# Nanobody variants against a Georgenia pyridoxamine 5'-phosphate oxidase

The target was pyridoxamine 5'-phosphate oxidase from Georgenia: MSLEVLGPRACRRLLDQVSVAWLAHCADGAAHMVPVNVAVHGTEVVVRSAYGRSLTAVVEGRLLTIAAGDFDEETRTGWSVTVTGRAHLIGDELVNPGAPTVDVWADLTSTVPVAVPMTTVTGRRVRR

The starting nanobody, numbered sequentially along its chain, was: QVQLVESGGGLVQAGGSLRLSCAASGRISDNIVVAWFRRAPGKEREFVAAIYWSGGNAYYTDSVKGRFTISRDHAKNTVSLQMNSLRPEDTAVYYCAAADLARRGLGGGGSWGQGTRVTVSA

Co-folded model of the target and the binder:
């Protein structure tokens, strides 16, 4: 057996192991993906992005998709997890103490944080 | 619901300044974030700047940091975008929109207004 469908808890645990994922959105009939910094907090994924597309999605009431994965070509193993949900704003730590933080690789401290609830979560794992 | 109307656009030479205004009908609650977006010809709408109504924390996209300043005025019930050192690539229709921090689940699925046009000549 080489492909396993993961349950929600396994998906959450795998997502919690990464700090970078892909933010996906649709525009003009095409899919677009950009790397974003992520952190899992409870049943949500907190996202900070320099691109501002997450805030546009909140204003327009649109779904966002976060995709993460890790693959090892030598062992031909890996996993992927996709989270889709309707994003909402969260307060900055200064405005809403206790709000989740994201460890960013670039200076994104001036971006608006957004949370994506894990409304639809799917995951796969490949084992040899 | 809060309705927002943009104004203050115009034609300006590169290096010049403009001040955009976003006026709200009715009281803006403490849970509101007001943001400016822009759409250039042939491009997708992009985030420019946002401000938390209550605390005044401000956020900017990288290409405008140091040149644009977002501010709010509780007494006038407005949010402003001061745009300095304008460049031809800042040419766009500018829109303001509000998001409510307290609304989870079914958020605002509103449509964009007409916006206010800014043209920066070389």
């Amino acid at each position: 057996m080489s492909l396993e469908v993961l349950g929600p808890r396994a998906c959450r645990r795998l997502l919690d192991q990464v700090s970078v994922a892909w933010l996906a959105h649709c525009a003009d009939g095409a899919a677009h993906m950009v790397p974003v910094n992520v952190a899992v907090h409870g049943t949500e994924v907190v996202v900070r992005s320099a691109y501002g597309r997450s805030l546009t999605a909140v204003v327009e009431g649109r779904l966002l998709t976060i995709a993460a994965g890790d693959f090892d070509e030598e062992t031909r193993t890996g996993w992927s997890v996709t989270v889709t949900g309707r994003a909402h704003l969260i307060g900055d730590e200064l405005v809403n103490p206790g709000a989740p933080t994201v460890d960013v690789w670039a200076d994104l401290t001036s971006t608006v944080p957004v949370a994506v609830p894990m409304t639809t979560v799917t995951g796969r794992r490949v084992r040899r | 619901q809060v309705q927002l109307v943009e104004s203050g656009g115009g034609l300006v030479q590169a290096g010049g300044s403009l001040r955009l205004s976003c006026a709200a009908s009715g009281r803006i609650s403490d849970n509101i974030v007001v943001a400016w977006f822009r759409r250039a010809p042939g491009k997708e709408r992009e985030f420019v700047a946002a401000i938390y109504w209550s605390g005044g924390n401000a956020y900017y996209t990288d290409s405008v940091k140091g040149r644009f300043t977002i501010s709010r005025d509780h007494a006038k019930n407005t949010v402003s975008l001061q745009m300095n050192s304008l460049r031809p690539e800042d040419t766009a229709v500018y829109y303001c929109a509000a998001a409510d921090l307290a609304r989870r689940g079914l958020g605002g699925g509103g449509s964009w207004g007409q916006g206010t046009r800014v043209t920066v000549s070389a």

Every structure and outcome here was computed by a predictive model, not measured in an assay.

## CDR2 and CDR3 at the target surface

Trial 1 made the substitution p.Ala50Ser in the binder's CDR2, where the alanine had no consistent contact with the target. In terms of predicted binding, this made the binder inferior to the parent sequence, meaning the best design up to that point. The variant could not be placed reliably on the target, so there were no contacts to explain the loss. One possibility is that the added hydroxyl lacked a hydrogen-bond partner in a spot better suited to a methyl group.

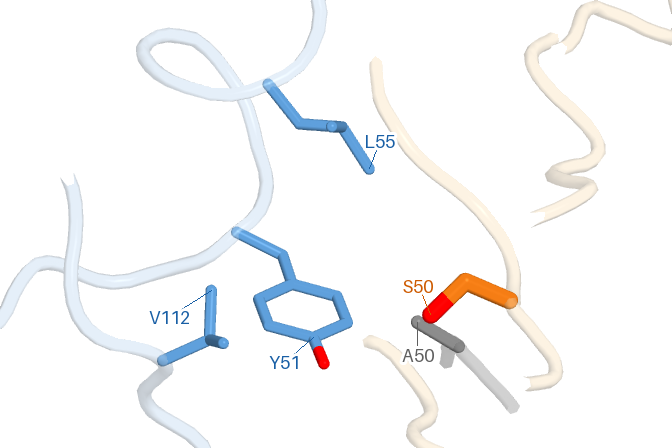
Close-up of p.Ala50Ser, with the old side chain in gray, the new one in orange, and target Tyr51, Leu55 and Val112 in blue. Each close-up shows one of several predicted models, with close polar atoms joined by dashes; some don't hold up in repeat predictions, and the text doesn't count them.

Trial 2, p.Arg103Gly, removed a CDR3 side chain that only grazed target His88. The variant's predicted affinity stayed about level with that of the parent sequence, which was retained. Gly103 made no lasting contact, while binder Tyr52 picked up packing against target Asp92. Losing a long, charged side chain at so little cost suggested that Arg103 contributed little to the interface.

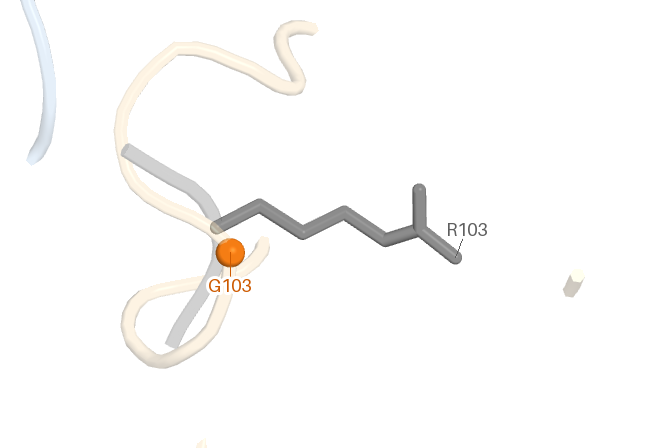
Close-up of p.Arg103Gly, with no target residue near enough to be drawn.

Trial 3 introduced p.Tyr52His in CDR2. The tyrosine had hydrogen-bonded to the backbone of target Ile90 and rested against target Gly91 and Val95. The computed effect was roughly neutral for binding, and the substitution was not carried forward.

The binder did shift, however. His52 hydrogen-bonded to target Tyr51 and the backbone of target Thr109, and binder Phe47, Ala50 and Tyr59 also gathered against that tyrosine. Binder Phe37 lost target Val59, and binder Tyr59 lost target Asp92 and Thr111. One set of contacts had apparently been traded for another of similar worth, so the tie did not mean that histidine did the tyrosine's job.

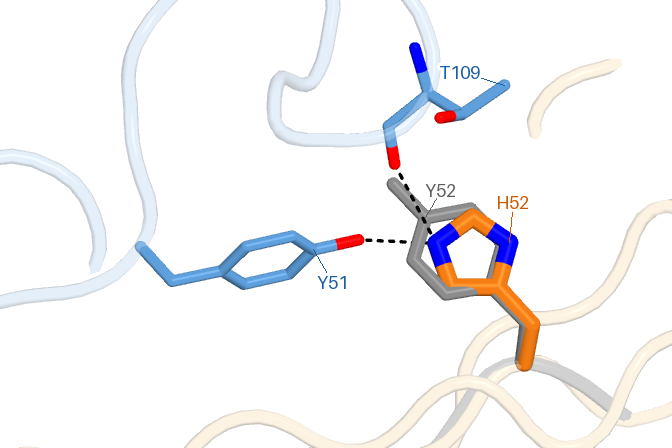
Close-up of p.Tyr52His with target Tyr51 and Thr109, the old binder laid onto the new pose.

Trial 4, p.Gly108Phe, put an aromatic ring where a CDR3 glycine had brushed Val58 and Val59 in a target helix. It was best read as a neutral substitution for predicted binding, and the parent sequence stayed as it was. Phe108 packed against target Val59 and Leu89, and binder Phe47 gained a backbone hydrogen bond to target Thr56. Meanwhile, binder Phe37 lost its packing with that threonine, and binder Trp112 lost both its hydrogen bond and its packing with target Glu60. The gains and losses may have cancelled.

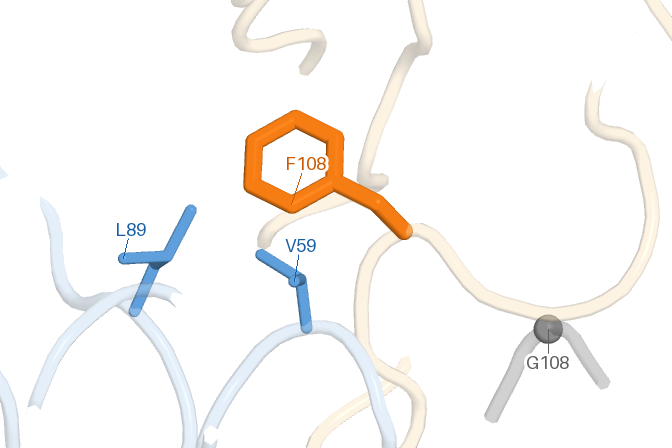
Close-up of p.Gly108Phe with target Val59 and Leu89, the old binder laid onto the new pose.

Trial 5 made p.Gly55Ser at a CDR2 position with no persistent target contact. Binding after this substitution was predicted to improve, and Ser55 became part of the parent sequence. The serine only skimmed target Val95, while binder Tyr52 gained packing against target Asp92. That same packing had appeared without benefit in trial 2, so it was an incomplete explanation. Serine allows fewer backbone conformations than glycine and may have steadied the loop.

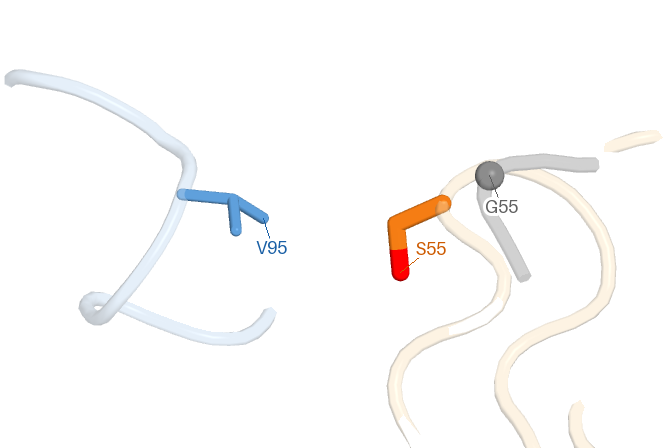
Close-up of p.Gly55Ser with target Val95.

## Along the target loop from His88 to Asp92

Trial 6 tested p.Tyr52Ser. In the updated parent sequence, Tyr52 hydrogen-bonded to the backbone of target Ile90 and lay against target Gly91 and Asp92. For binding the target, the substitution made the modelled binder far inferior to the parent sequence. No dependable arrangement of the complex emerged. Serine kept a hydroxyl, but presumably held it too close to the binder's backbone to reach the same partner, and it offered no ring for packing.

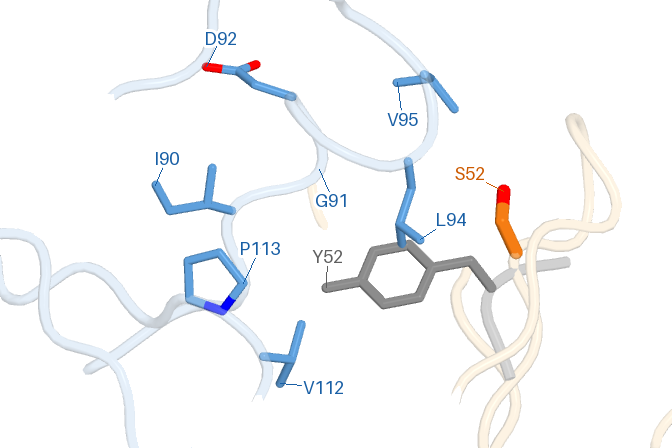
Close-up of p.Tyr52Ser with target Ile90, Gly91, Asp92, Leu94, Val95, Val112 and Pro113.

Trial 7, p.Tyr52Ala, put a methyl group in place of the same side chain beside target Ile90, Gly91 and Asp92. The variant's predicted affinity sank far below that of the parent sequence. Its position on the target was uncertain. Alanine could supply neither a side-chain hydrogen bond nor a broad flat surface, whereas the histidine tolerated earlier offered a version of each.

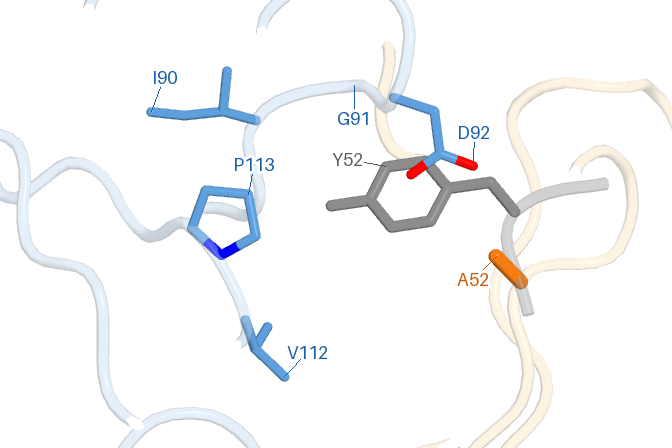
Close-up of p.Tyr52Ala with target Ile90, Gly91, Asp92, Val112 and Pro113.

Trial 8 made p.Arg104Leu in CDR3. Arg104 leaned on target His88, and in the starting design it had also formed a salt bridge with Glu44 on a target strand. The predicted effect was unfavorable for binding. The variant had no well-defined placement. Leucine retained some hydrocarbon surface, but it probably could not replace the reach and the flat, charged tip that arginine presented to these polar neighbors.

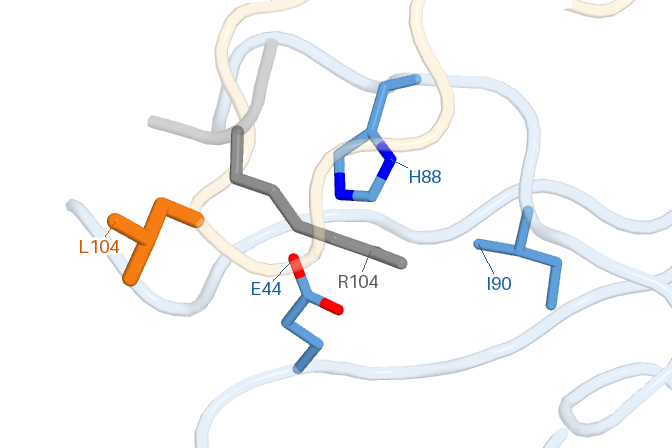
Close-up of p.Arg104Leu with target Glu44, His88 and Ile90.

Trial 9 combined p.Tyr59Arg in CDR2 with p.Gly107Arg in CDR3. Tyr59 had hydrogen-bonded to target Asp92 and packed against target Leu94, Thr109, Thr111 and Val112, while Gly107 lightly touched target Arg86, Ala87 and His88. The pair amounted to a downgrade in predicted binding.

Arg59 formed a salt bridge with target Asp92, hydrogen-bonded to the backbone of target Thr111, and packed against target Thr109 and Val112. Arg107 just reached target Val59. Binder Tyr52, however, lost its hold on target Ile90 and Gly91. The new salt bridge may not have repaid that disturbance, although neither substitution could be blamed individually.

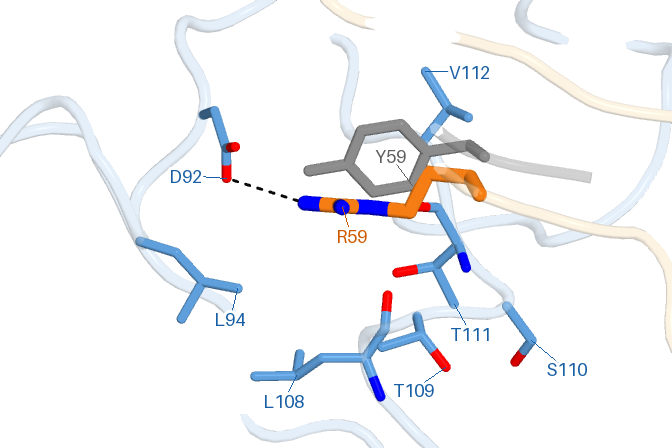
Close-up of p.Tyr59Arg with target Asp92, Leu94, Leu108, Thr109, Ser110, Thr111 and Val112.

Trial 10, p.Arg104Ile, again replaced the arginine lying against target His88. Binding afterward was predicted to be greatly reduced. The complex could not be modelled with confidence. Like leucine, isoleucine lacked arginine's length and polar tip, and its branch next to the backbone may also have suited the CDR3 conformation poorly.

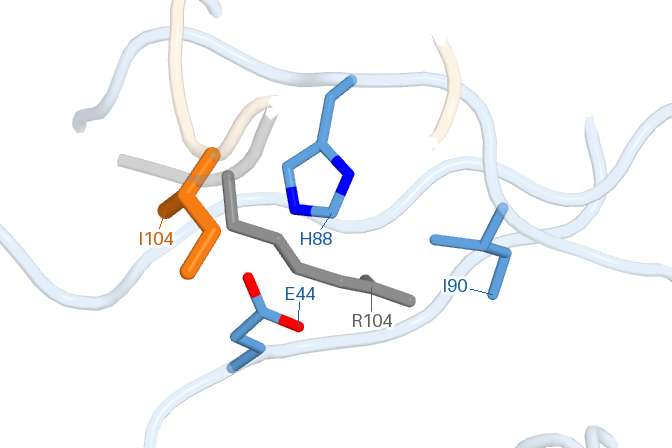
Close-up of p.Arg104Ile with target Glu44, His88 and Ile90.

Trial 11 reversed the charge beside target His88 with p.Arg104Glu. In terms of computed binding, this left the binder inferior to the parent sequence. Glu104 kept no regular contact with the target, and repulsion from target Glu44 was a plausible contributor. Charge alone did not account for this position, though, since uncharged isoleucine had cost more.

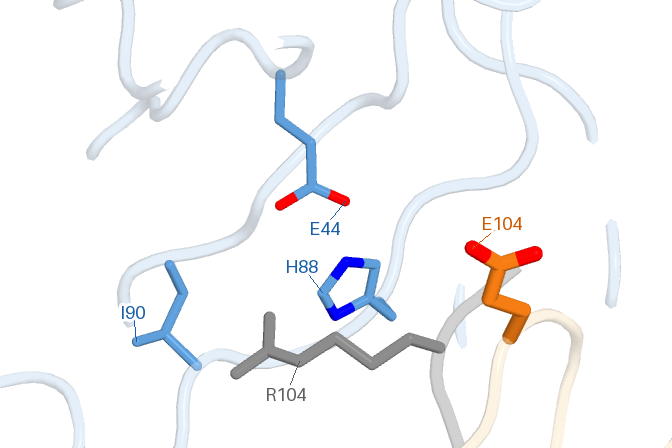
Close-up of p.Arg104Glu with target Glu44, His88 and Ile90.

Trial 12, p.Tyr52Phe, removed only the hydroxyl from the residue that bonded to the target's Ile90 backbone and covered Gly91 and Asp92. The variant's expected affinity fell far below that of the parent sequence. No trustworthy pose was found. Together with the serine, alanine and histidine variants, this suggested that position 52 needed a ring and a hydrogen-bonding group in the same side chain.

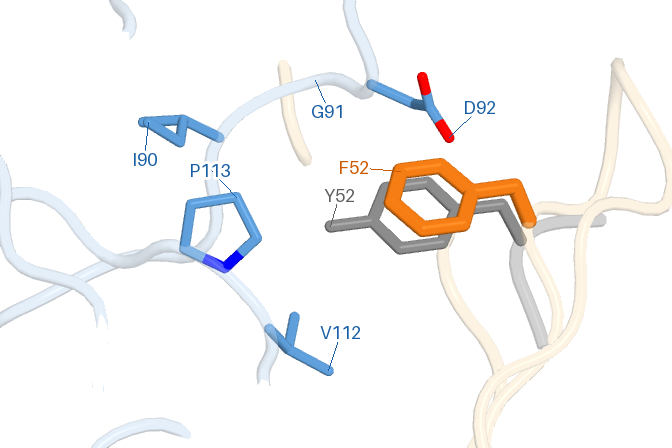
Close-up of p.Tyr52Phe with target Ile90, Gly91, Asp92, Val112 and Pro113.

Trial 13 paired p.Tyr52Phe, at that same contact with target Ile90 to Asp92, with p.Leu106Phe, at a CDR3 leucine that grazed target Arg86. The modelled effect was strongly unfavorable for binding. The binder's placement was again unresolved. Because p.Tyr52Phe had caused a large loss alone, the trial showed only that Phe106 did not rescue it.

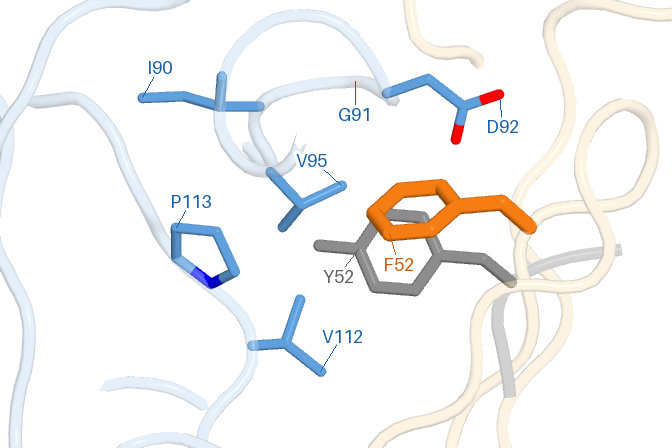
Close-up of p.Tyr52Phe with target Ile90, Gly91, Asp92, Val95, Val112 and Pro113.

## The far end of CDR2

Trial 14 joined p.Asn57Val in CDR2 with p.Leu106Tyr in CDR3. Asn57 had hydrogen-bonded to target Asp92, and Leu106 had its glancing contact with target Arg86. Together they counted as a downgrade to predicted binding. Val57 scarcely met target Asp92, Tyr106 only brushed target Arg86 and His88, and binder Tyr52 lost its packing with the aspartate. Replacing a hydrogen-bond donor with hydrocarbon beside a carboxylate was a likely cost, but neither substitution was tested alone.

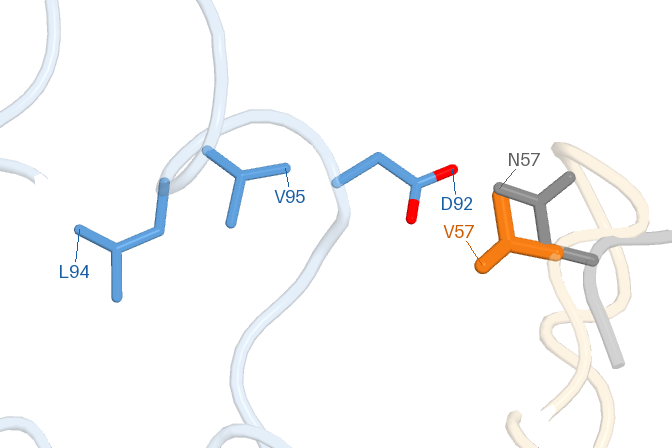
Close-up of p.Asn57Val with target Asp92, Leu94 and Val95.

Trial 15 made p.Ala58Thr at a CDR2 alanine that had no settled contact with the target. Predicted binding after the change was improved, and Thr58 joined Ser55 in the parent sequence. The threonine had no settled contact either, so its contacts did not explain the gain. Threonine favors extended backbones and might have supported its binder neighbors Asn57 and Tyr59, but that remained conjecture.

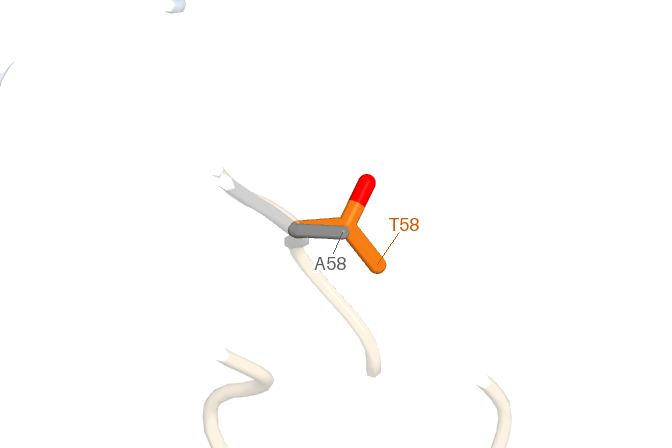
Close-up of p.Ala58Thr, with no target residue near enough to be drawn.

## CDR3 beside target His88 and Leu89

Trial 16 introduced p.Arg104Tyr. In this parent sequence, Arg104 both packed against target His88 and formed the salt bridge with target Glu44. As a predicted binder, the variant was far inferior to the parent sequence. It could not be positioned with any certainty. A large, flat side chain with a polar end was apparently not enough, perhaps because it lacked arginine's flexibility and positive charge.

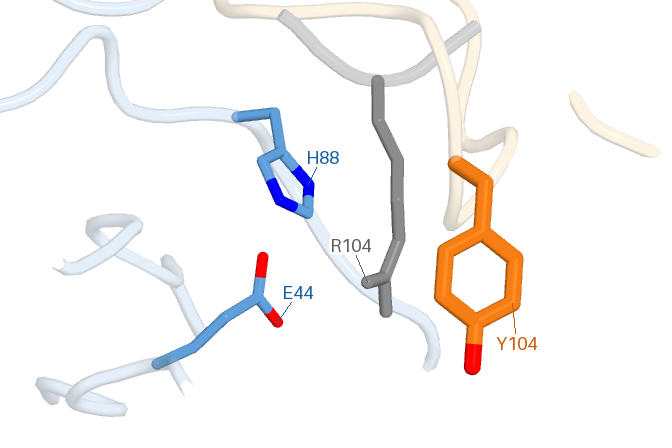
Close-up of p.Arg104Tyr with target Glu44 and His88, the variant laid onto the earlier design's pose.

Trial 17 combined p.Ala99Tyr and p.Gly107Val, both in CDR3. Ala99 had packed against target Leu89, while Gly107 had no stable contact in this parent sequence. The variant's predicted affinity rose far above that of the parent sequence, and both substitutions were carried forward.

Tyr99 packed against target Val59, His88 and Leu89 and hydrogen-bonded to the Leu89 backbone, whereas Val107 found no regular partner. In the binder's framework, Phe37 lost target Leu55, Arg45 lost packing with target Thr56, and Lys65 lost a salt bridge with target Asp107. A tyrosine spanning the target's helix and loop was a plausible source of the gain. Valine could also have stiffened CDR3, however, and no variant separated the two.

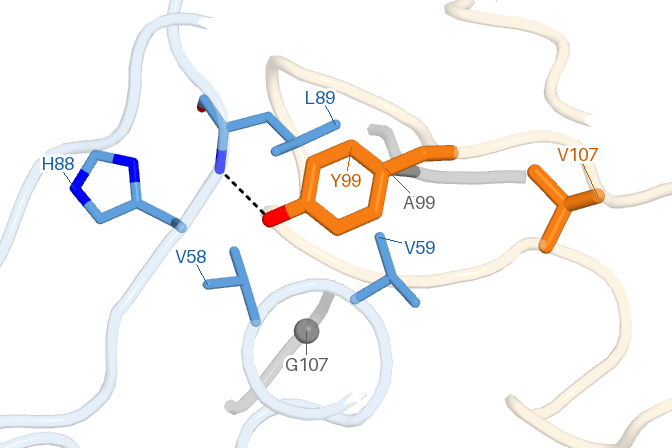
Close-up of p.Ala99Tyr and p.Gly107Val with target Val58, Val59, His88 and Leu89.

Trial 18 applied p.Arg104Ile to the new parent sequence, in which Arg104 still rested against target His88. Binding after the substitution was computed to be sharply reduced, and arginine stayed. As in trial 10, no reliable pose emerged, which suggested that the changes elsewhere in CDR3 had not made Arg104 dispensable.

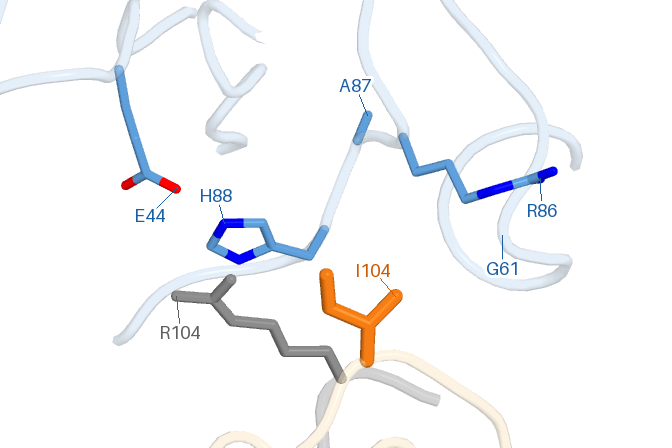
Close-up of p.Arg104Ile with target Glu44, Gly61, Arg86, Ala87 and His88, the variant laid onto the earlier design's pose.

## The interface as a whole

The best design came from trial 17 and carried p.Gly55Ser, p.Ala58Thr, p.Ala99Tyr and p.Gly107Val. It ranked far above the start in predicted binding, and its interface was modelled with confidence.

Its sequence was: QVQLVESGGGLVQAGGSLRLSCAASGRISDNIVVAWFRRAPGKEREFVAAIYWSSGNTYYTDSVKGRFTISRDHAKNTVSLQMNSLRPEDTAVYYCAAYDLARRGLVGGGSWGQGTRVTVSA

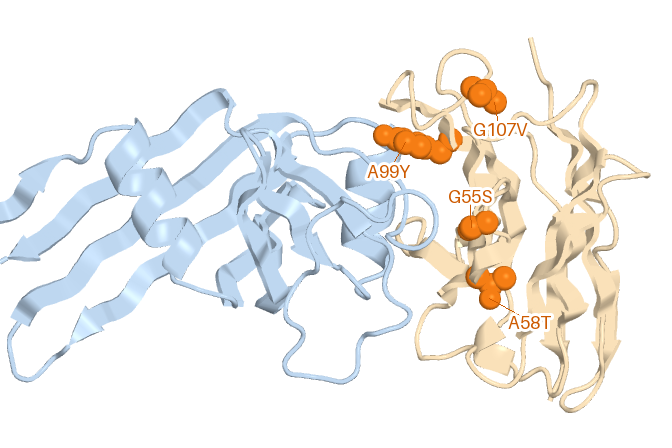
The whole final complex, with the target in pale blue, the binder in pale orange, and side chains that differ from the start as orange spheres.

In CDR2, the predictions favored hydrogen-bonding side chains facing the target loop around Asp92. Binder Ser55, Asn57 and Tyr59 all bonded to that aspartate in the best design, while Tyr52 packed against it and bonded to the backbone of target Ile90. Threonine was preferred to alanine at binder position 58, for reasons the contacts left open.

In CDR3, they favored Tyr99 together with Val107, and arginine at position 104 over every replacement tried. Binder Tyr99 and Leu101, with Val33 from CDR1, supplied nonpolar surface around target Leu89. The framework covered the target helix from Gly52 to Glu60 with aromatic Phe37, Phe47 and Trp112, and binder Arg45 formed a salt bridge with target Glu60, although none of these framework positions was varied.

The predictions argued against a small side chain or a ring with no polar group at binder position 52, a hydrophobic, aromatic or acidic residue at 104, and serine at 50. They also disfavored the paired substitutions that removed Asn57 or Tyr59. An extra ring or salt bridge was no guarantee of a gain, so each new contact had to be weighed against those it displaced.